The starting design is a 119-residue nanobody modelled against an HTH arsR-type domain-containing protein from unclassified Bacillota, chiefly across two helical stretches. No design here has been made or assayed, and all structures and outcomes are computed.

Target sequence: MELEPWEYFAFRLLGNPARFQMLRALKQTPMTSREMAKNLELHLGAVSRDVSNMQDAGLLNIEFYNGCRRYSVNEQSLQILARHILDLCQESGET

Starting nanobody: EVQLVESGGGVVQPGGSLRLSCAASGSISDIRGMAWYRQAPGKQRELVALIFNAGNIDSADSVKGRFTISRVNAKDTVYLQMNSLRPEDTALYYCYMHETIDNVIREYWGQGTLVTVSS

The two are predicted to dock like this:
């Protein structure tokens, strides 16, 4: 109940293998939806929907490169989510 | 500079309906998600429903089938249609929106509109 709506949705999105693979790939290099679909052997329609959802949840940044939208990971957002998890660990383990 | 303003709260009888609305003042560059929260007296604030720019909707189990969140395309406005209201829906209802600017999530909260369901 202390999670903001974007954090709640972001955690739900991270719990999916294909979406996590997309994040791993985007950490290596920014990509378009088409490039991700090809590189990960995923259907473009599913990738496009997942990318839109991850963008809405604050997990992705948009950059324009040669007239194309390319996605990259929003590392600040990931660090916020990770801090929530670490707070749980520290609350119970390190007093 | 951005403020969220809720309206549409009031007093209704059990089984009645209300429609809440929330609009942002000023410019929000890229709203990615909108939500309604509520807080009943003596309870913690809880998520009621959320809607994302891509169209995903989620809602609390206690309001599924009774409350519908929606938004107006190209506007910074979100609605909550509340049907079949029950006394336990009595609460202060808050609007929420978020956007991403320069890799930073910015979050906005309204001040709340009161909904009272009583006979």
């Amino acid at each position: 109940m202390e999670l903001e709506p974007w954090e709640y949705f972001a955690f739900r999105l991270l719990g999916n293998p294909a979406r996590f693979q997309m994040l791993r790939a985007l950490k290596q290099t920014p990509m378009t939806s088409r490039e991700m679909a090809k590189n990960l052997e995923l259907h473009l329609g599913a990738v496009s929907r997942d990318v839109s959802n991850m963008q809405d949840a604050g997990l992705l940044n948009i950059e324009f490169y040669n007239g194309c939208r390319r996605y990259s990971v929003n590392e600040q957002s990931l660090q916020i989510l990770a801090r929530h998890i670490l707070d749980l660990c520290q609350e119970s383990g390190e007093t | 500079e951005v403020q969220l303003v809720e309206s549409g709260g009031g007093v209704v009888q059990p089984g009645g309906s209300l429609r809440l609305s929330c609009a942002a003042s000023g410019s929000i560059s890229d709203i990615r998600g909108m939500a309604w929260y509520r807080q009943a007296p003596g309870k913690q604030r809880e998520l009621v429903a959320l809607i994302f720019n891509a169209g995903n909707i989620d809602s609390a189990d206690s309001v599924k089938g009774r409350f519908t969140i929606s938004r107006v395309n190209a506007k910074d406005t979100v609605y909550l249609q509340m049907n079949s209201l029950r006394p336990e829906d009595t609460a202060l209802y808050y609007c929420y929106m978020h956007e991403t600017i320069d890799n930073v999530i910015r979050e906005y909260w309204g001040q709340g509109t009161l909904v009272t369901v009583s006979s």

Numbering is sequential along each chain and follows no antibody scheme. In CDR2, Leu50 and Phe52 cover the target's Pro5, Tyr8 and Phe9, while Asp58 pairs with its Arg12. The target's Asp56 forms a salt bridge with Arg32 of CDR1 and hydrogen bonds with the CDR2 backbone. CDR3 runs from the target's Pro5 and Trp6 out to its Asn61 and Asn74.

Round 1 changes the binder's leucine 50, which rests on the target's Tyr8, to phenylalanine. Computed binding goes up, and this design becomes the incumbent, the best so far and the basis for further replacements. The new ring lies against the target's Phe9, as does the binder's Leu47, and the binder's Phe52 gains the target's Asn53 and Ala57. Two hydrogen bonds disappear, so tighter nonpolar packing is the likely benefit.

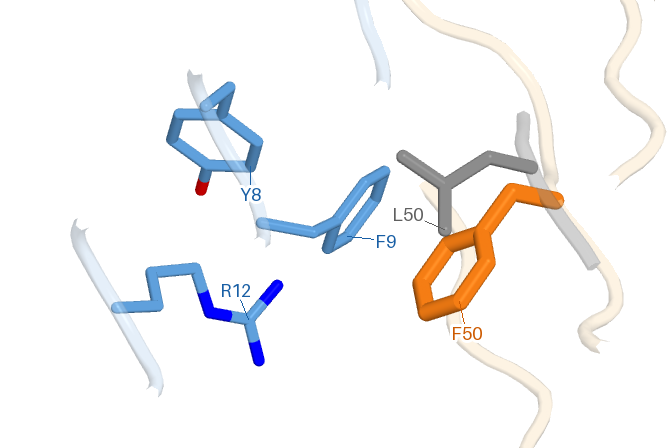
Leucine 50 to phenylalanine near the target's Tyr8, Phe9 and Arg12, with the old side chain gray, the new one orange and target residues blue. In every panel, a dashed line is a polar contact in that particular model; some don't hold up in repeat predictions, and the text doesn't count them.

Round 2 combines phenylalanine 50 to histidine with valine 104 to glycine. The former contacts the target's Phe9, while the latter only grazes its Gln76. The variant is far inferior by the score. The nanobody shifts, His50 moves to the target's Pro5, and Gly104 makes a backbone hydrogen bond to its Asn74. Either weaker packing around Phe9 or a more flexible CDR3 could be responsible.

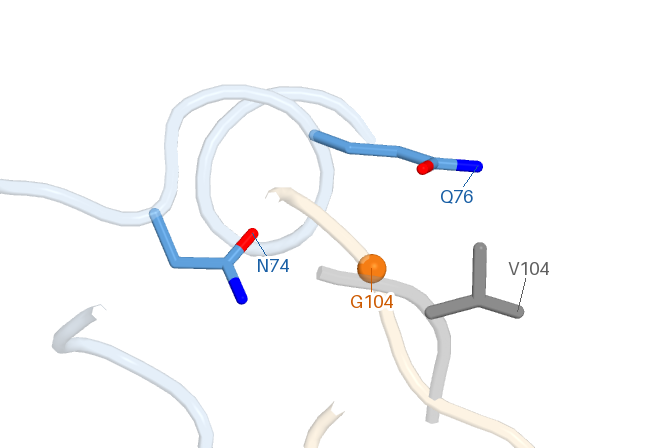
Valine 104 to glycine beside the target's Asn74 and Gln76.

In round 3, phenylalanine 50 to tyrosine accompanies tyrosine 96 to asparagine, replacing rings that lie on the target's Phe9 and Pro5, respectively. Computed binding goes down sharply. Tyr50 hydrogen-bonds to the target's Arg12 but leaves Phe9, and Asn96 finds no stable partner. One polar contact apparently cannot make up for two lost packing contacts, though the replacements cannot be judged separately.

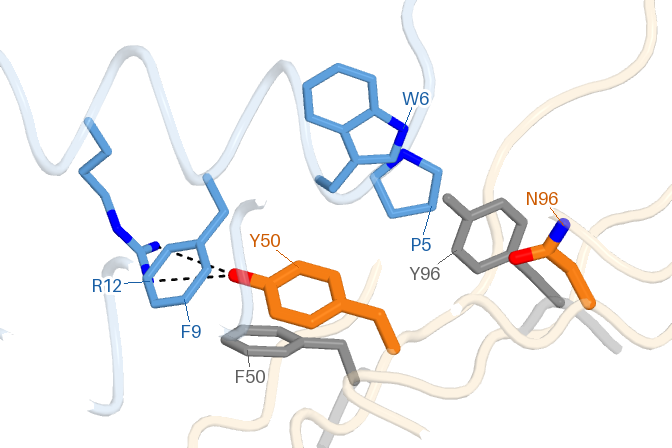
Phenylalanine 50 to tyrosine and tyrosine 96 to asparagine, with the target's Pro5, Trp6, Phe9 and Arg12.

Round 4 takes alanine 54, whose backbone bonds to the target's Asp56, to threonine. This is a much poorer predicted binder. Threonine keeps that bond, touches the target's Ser52 and hydrogen-bonds to its Asn53, yet the contacts that Leu47 and Phe52 gained in round 1 vanish. The branched side chain may push CDR2 out of its closer fit.

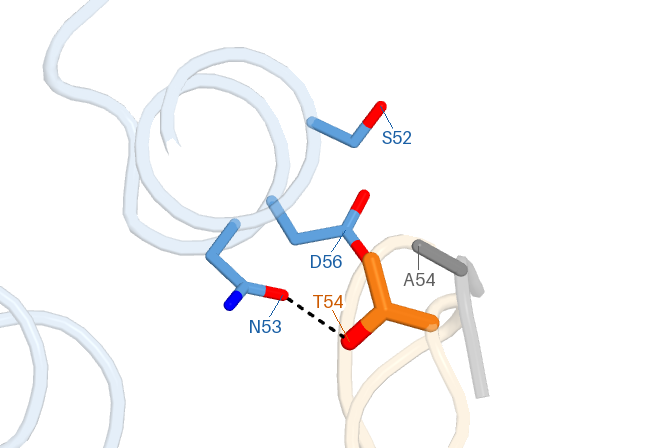
Alanine 54 to threonine beside the target's Ser52, Asn53 and Asp56.

The replacement in round 5 is histidine 98 to tyrosine. The histidine leans on the target's Trp6 and bonds to the backbone of its Asp56. Computed binding goes down by a wide margin. Tyrosine reproduces both interactions, but the binder's Leu47 and Phe50 lose the target's Phe9, suggesting that the longer side chain is accommodated at its neighbours' expense.

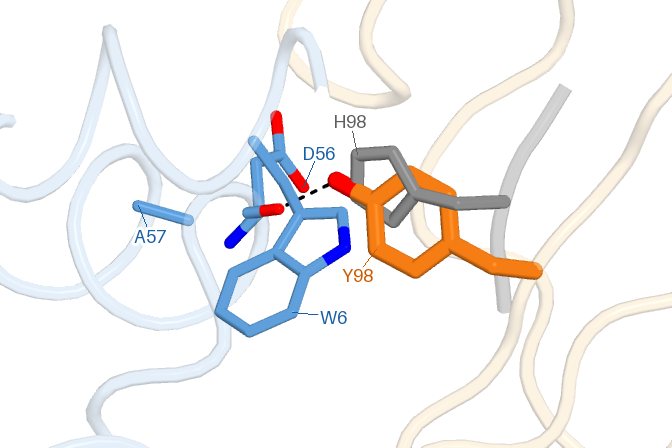
Histidine 98 to tyrosine with the target's Trp6, Asp56 and Ala57.

Round 6 pairs phenylalanine 50 to leucine, at the contact with the target's Phe9, with glutamate 107 to serine. The glutamate lies against the target's Trp6 and the like-charged Glu4. The result is inferior by the score. Ser107 hydrogen-bonds to Glu4, while Leu50 settles on the target's Pro5 and Tyr8, away from Phe9. Reversing round 1 plausibly costs more than any relief of repulsion returns.

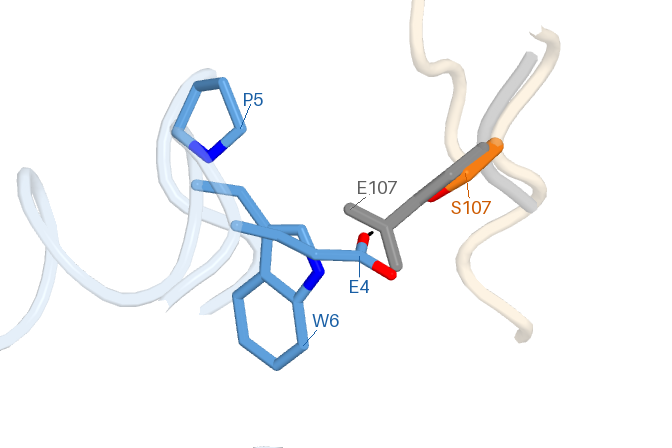
Glutamate 107 to serine near the target's Glu4, Pro5 and Trp6.

Round 7 makes the replacements phenylalanine 52 to leucine and isoleucine 105 to tyrosine. Phe52 spans the target's Phe9, Asn53, Asp56 and Ala57, and Ile105 sits against its Trp6 and Gly58. The variant is a far poorer predicted binder. It cannot be placed reliably on the target, so there are no contacts to interpret; crowding by the tyrosine is only a possibility.

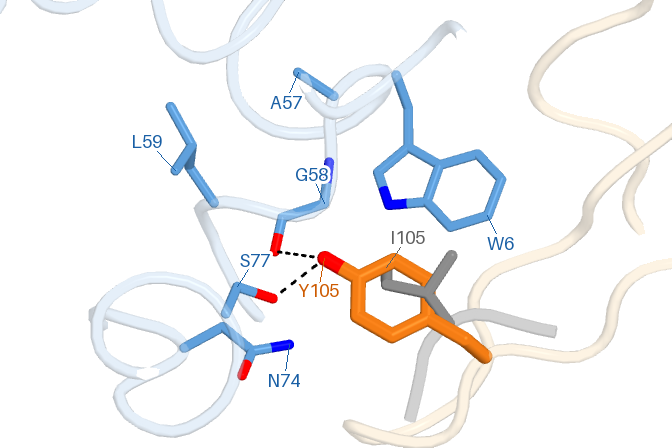
Isoleucine 105 to tyrosine with the target's Trp6, Ala57, Gly58, Leu59, Asn74 and Ser77.

Round 8 joins asparagine 103 to arginine with glutamate 107 to serine. Asn103 hydrogen-bonds to the target's Asn61 and, through its backbone, to Asn74, while Glu107 faces the target's Glu4 and Trp6. Computed binding goes up, and both replacements enter the incumbent. Arg103 keeps those bonds, forms a salt bridge with the target's Glu63, and bonds to its Ser72 and the backbone of Val73. Ser107 makes only glancing contact. Long reach and positive charge seem to suit these strands, although removing the repulsion from Glu4 may also contribute.

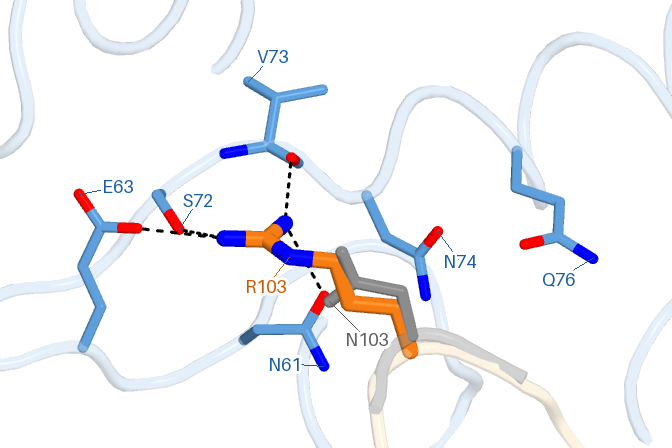
Asparagine 103 to arginine among the target's Asn61, Glu63, Ser72, Val73, Asn74 and Gln76.

In round 9, phenylalanine 52 to isoleucine comes with histidine 98 to glutamate. The old residues both meet the target's Asp56, and touch its Phe9 and Trp6, respectively. Computed binding goes down steeply. No dependable binding arrangement emerges, leaving the cause uncertain, although a carboxylate would be expected to fit badly near that aspartate.

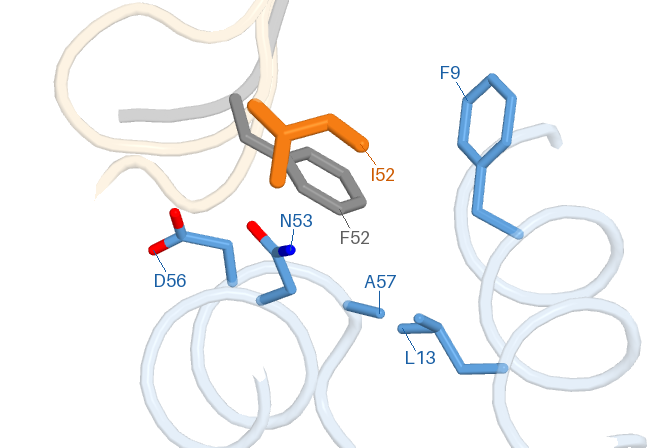
Phenylalanine 52 to isoleucine, overlaid on the earlier design's pose, with the target's Phe9, Leu13, Asn53, Asp56 and Ala57.

Round 10 changes aspartate 58, partner of the target's Arg12, to glutamate, and isoleucine 105, on the target's Trp6 and Gly58, to leucine. The pair is inferior by the score. The salt bridge survives, and Leu105 retains Trp6 but loses Gly58. Side-chain shape may matter at 105, though a cost from the longer acid cannot be excluded.

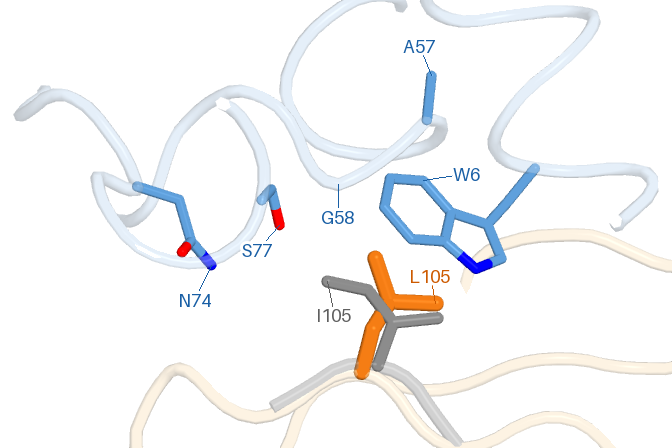
Isoleucine 105 to leucine beside the target's Trp6, Ala57, Gly58, Asn74 and Ser77.

Round 11 replaces the two CDR2 rings that share the target's Phe9, phenylalanine 50 to leucine and phenylalanine 52 to serine. The outcome is a poorer predicted binder. Both new residues still touch Phe9, and Ser52 hydrogen-bonds to the target's Asn53 and Asp56, but contact with its Ala57 is lost and the binder's Leu47 leaves Phe9. Two smaller side chains probably fill this space less well.

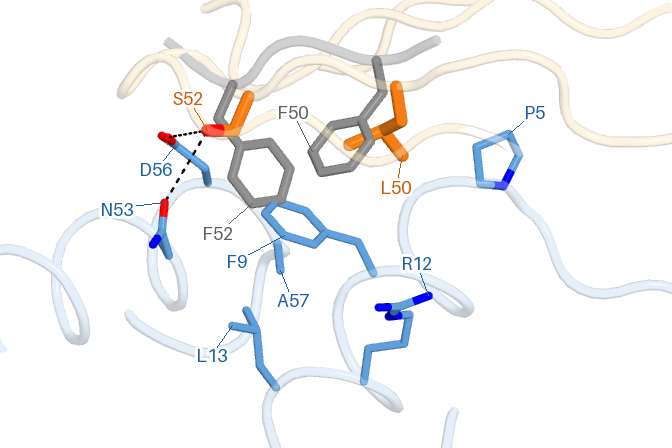
Phenylalanine 52 to serine and phenylalanine 50 to leucine, with the target's Pro5, Phe9, Arg12, Leu13, Asn53, Asp56 and Ala57.

Round 12 turns tyrosine 96, which rests on the target's Pro5, to tryptophan. Computed binding goes down markedly. The larger ring touches both Pro5 and the target's Trp6, but the binder's Leu47 and Phe50 come away from the target's Phe9. As in round 5, extra bulk in CDR3 appears to disturb the packing nearby.

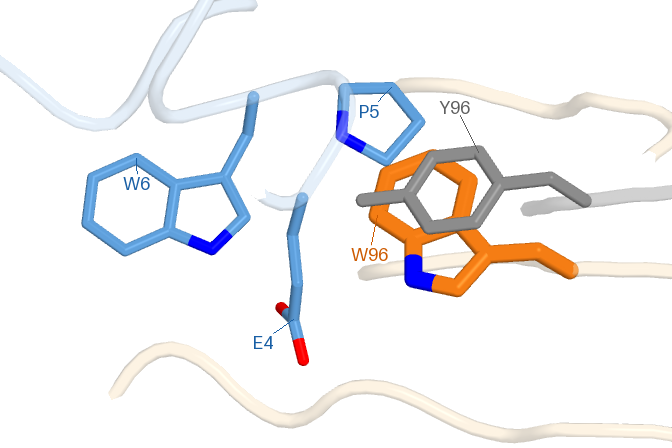
Tyrosine 96 to tryptophan with the target's Glu4, Pro5 and Trp6.

Round 13 introduces asparagine 56 to aspartate and serine 107 to glycine. The asparagine contacts the target's Asn53, and the serine brushes its Glu4 and Trp6. This design is inferior by the score. Gly107 makes no lasting contact, while the new aspartate pairs with the target's Arg49 and bonds to its Asn53. However, the binder's Ala54 loses its backbone bond to the target's Asp56, so the salt bridge may draw CDR2 out of position.

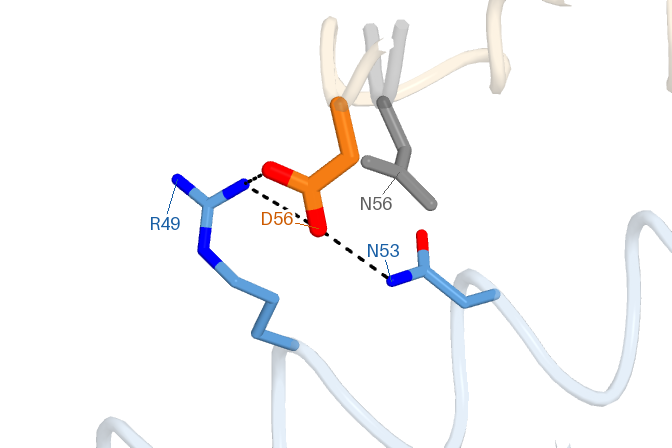
Asparagine 56 to aspartate beside the target's Arg49 and Asn53.

Round 14 returns to the ring on the target's Pro5, with tyrosine 96 to arginine. The variant is a much poorer predicted binder. Arg96 forms a salt bridge with the target's Glu4 and touches its Trp6, but leaves Pro5, as does the binder's Tyr37. Leu47 and Phe50 again lose the target's Phe9. Together with rounds 3 and 12, this suggests that tyrosine has the size and shape to keep the surrounding patch seated.

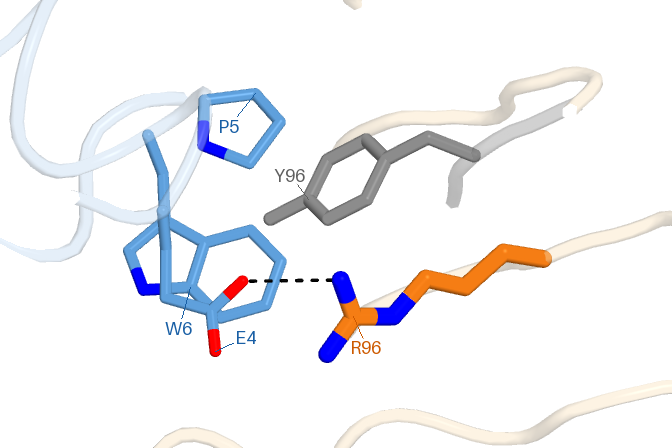
Tyrosine 96 to arginine near the target's Glu4, Pro5 and Trp6.

Round 15 couples phenylalanine 50 to tryptophan with phenylalanine 52 to asparagine, again altering both CDR2 rings on the target's Phe9. Computed binding is essentially unchanged, and the incumbent stays. Trp50 covers the target's Pro5 and Phe9, while Asn52 hydrogen-bonds to its Asn53 and Asp56. Comparison with round 11 suggests that a polar residue at 52 may be tolerated when position 50 supplies a large aromatic surface.

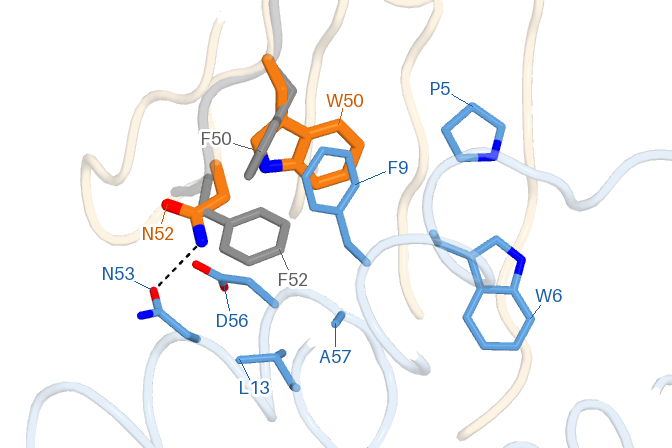
Phenylalanine 52 to asparagine and phenylalanine 50 to tryptophan, with the target's Pro5, Trp6, Phe9, Leu13, Asn53, Asp56 and Ala57.

Round 16 combines phenylalanine 52 to leucine with asparagine 56 to phenylalanine. Both old residues touch the target's Asn53, and Phe52 also reaches its Phe9, Asp56 and Ala57. The variant is superior by the score and becomes the incumbent. Leu52 keeps all of these except Phe9, while Phe56 lies against the target's Arg12, Leu13 and Asn53 and makes a backbone bond to the last. The new ring probably extends the nonpolar interface, though neither replacement is tested alone. Leucine's presence here also points to Tyr105 as the likelier problem in round 7.

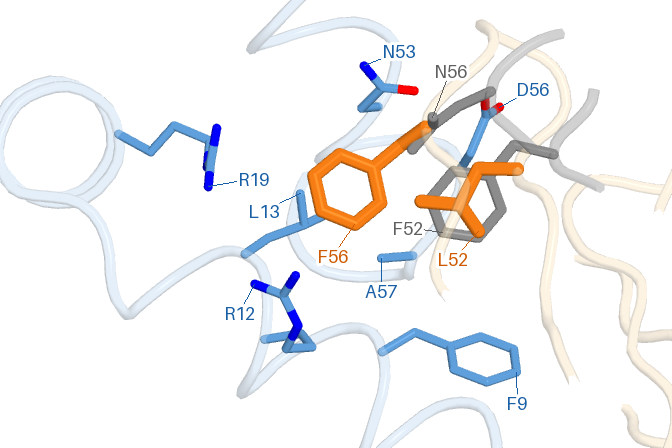
Phenylalanine 52 to leucine and asparagine 56 to phenylalanine, with the target's Phe9, Arg12, Leu13, Arg19, Asn53, Asp56 and Ala57.

This design is the best overall. It carries Phe50, Leu52, Phe56, Arg103 and Ser107, has a confidently modelled interface, and is a far better predicted binder than the start.

Final nanobody: EVQLVESGGGVVQPGGSLRLSCAASGSISDIRGMAWYRQAPGKQRELVAFILNAGFIDSADSVKGRFTISRVNAKDTVYLQMNSLRPEDTALYYCYMHETIDRVIRSYWGQGTLVTVSS

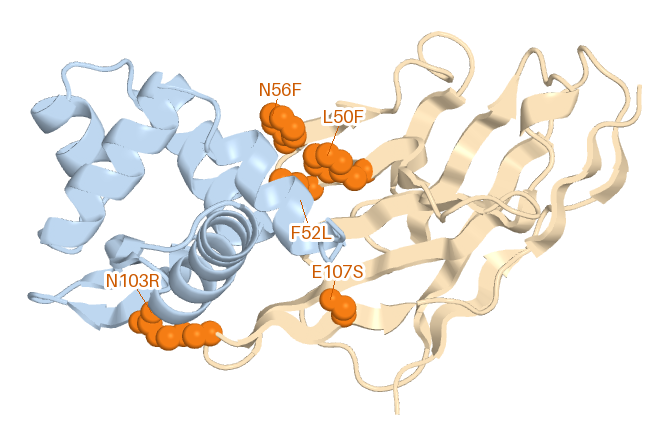
The final complex, with the target pale blue, the binder pale orange and side chains that differ from the start as orange spheres.

The predictions favor close nonpolar coverage of the target's helix from Pro5 to Leu13. On the binder, this means a large hydrophobic ring at 50, Tyr96 and His98 around the target's Pro5, Trp6 and Phe9, and leucine at 52 together with phenylalanine at 56 to span the two helices. A small Ala54 keeps CDR2 seated beside the target's Asp56, and Ile105 fits against its Trp6 and Gly58. Around this core, the favored design pairs Arg32 with the target's Asp56, Asp58 with its Arg12 and Arg103 with its Glu63, and has a neutral serine at 107 in place of an acid facing Glu4.

The predictions disfavor added bulk at binder positions 54, 96 and 98, and smaller side chains at both 50 and 52 together. Above all, they argue against gaining a hydrogen bond or salt bridge at the expense of the packing around the target's Phe9 or the backbone bonds to its Asp56.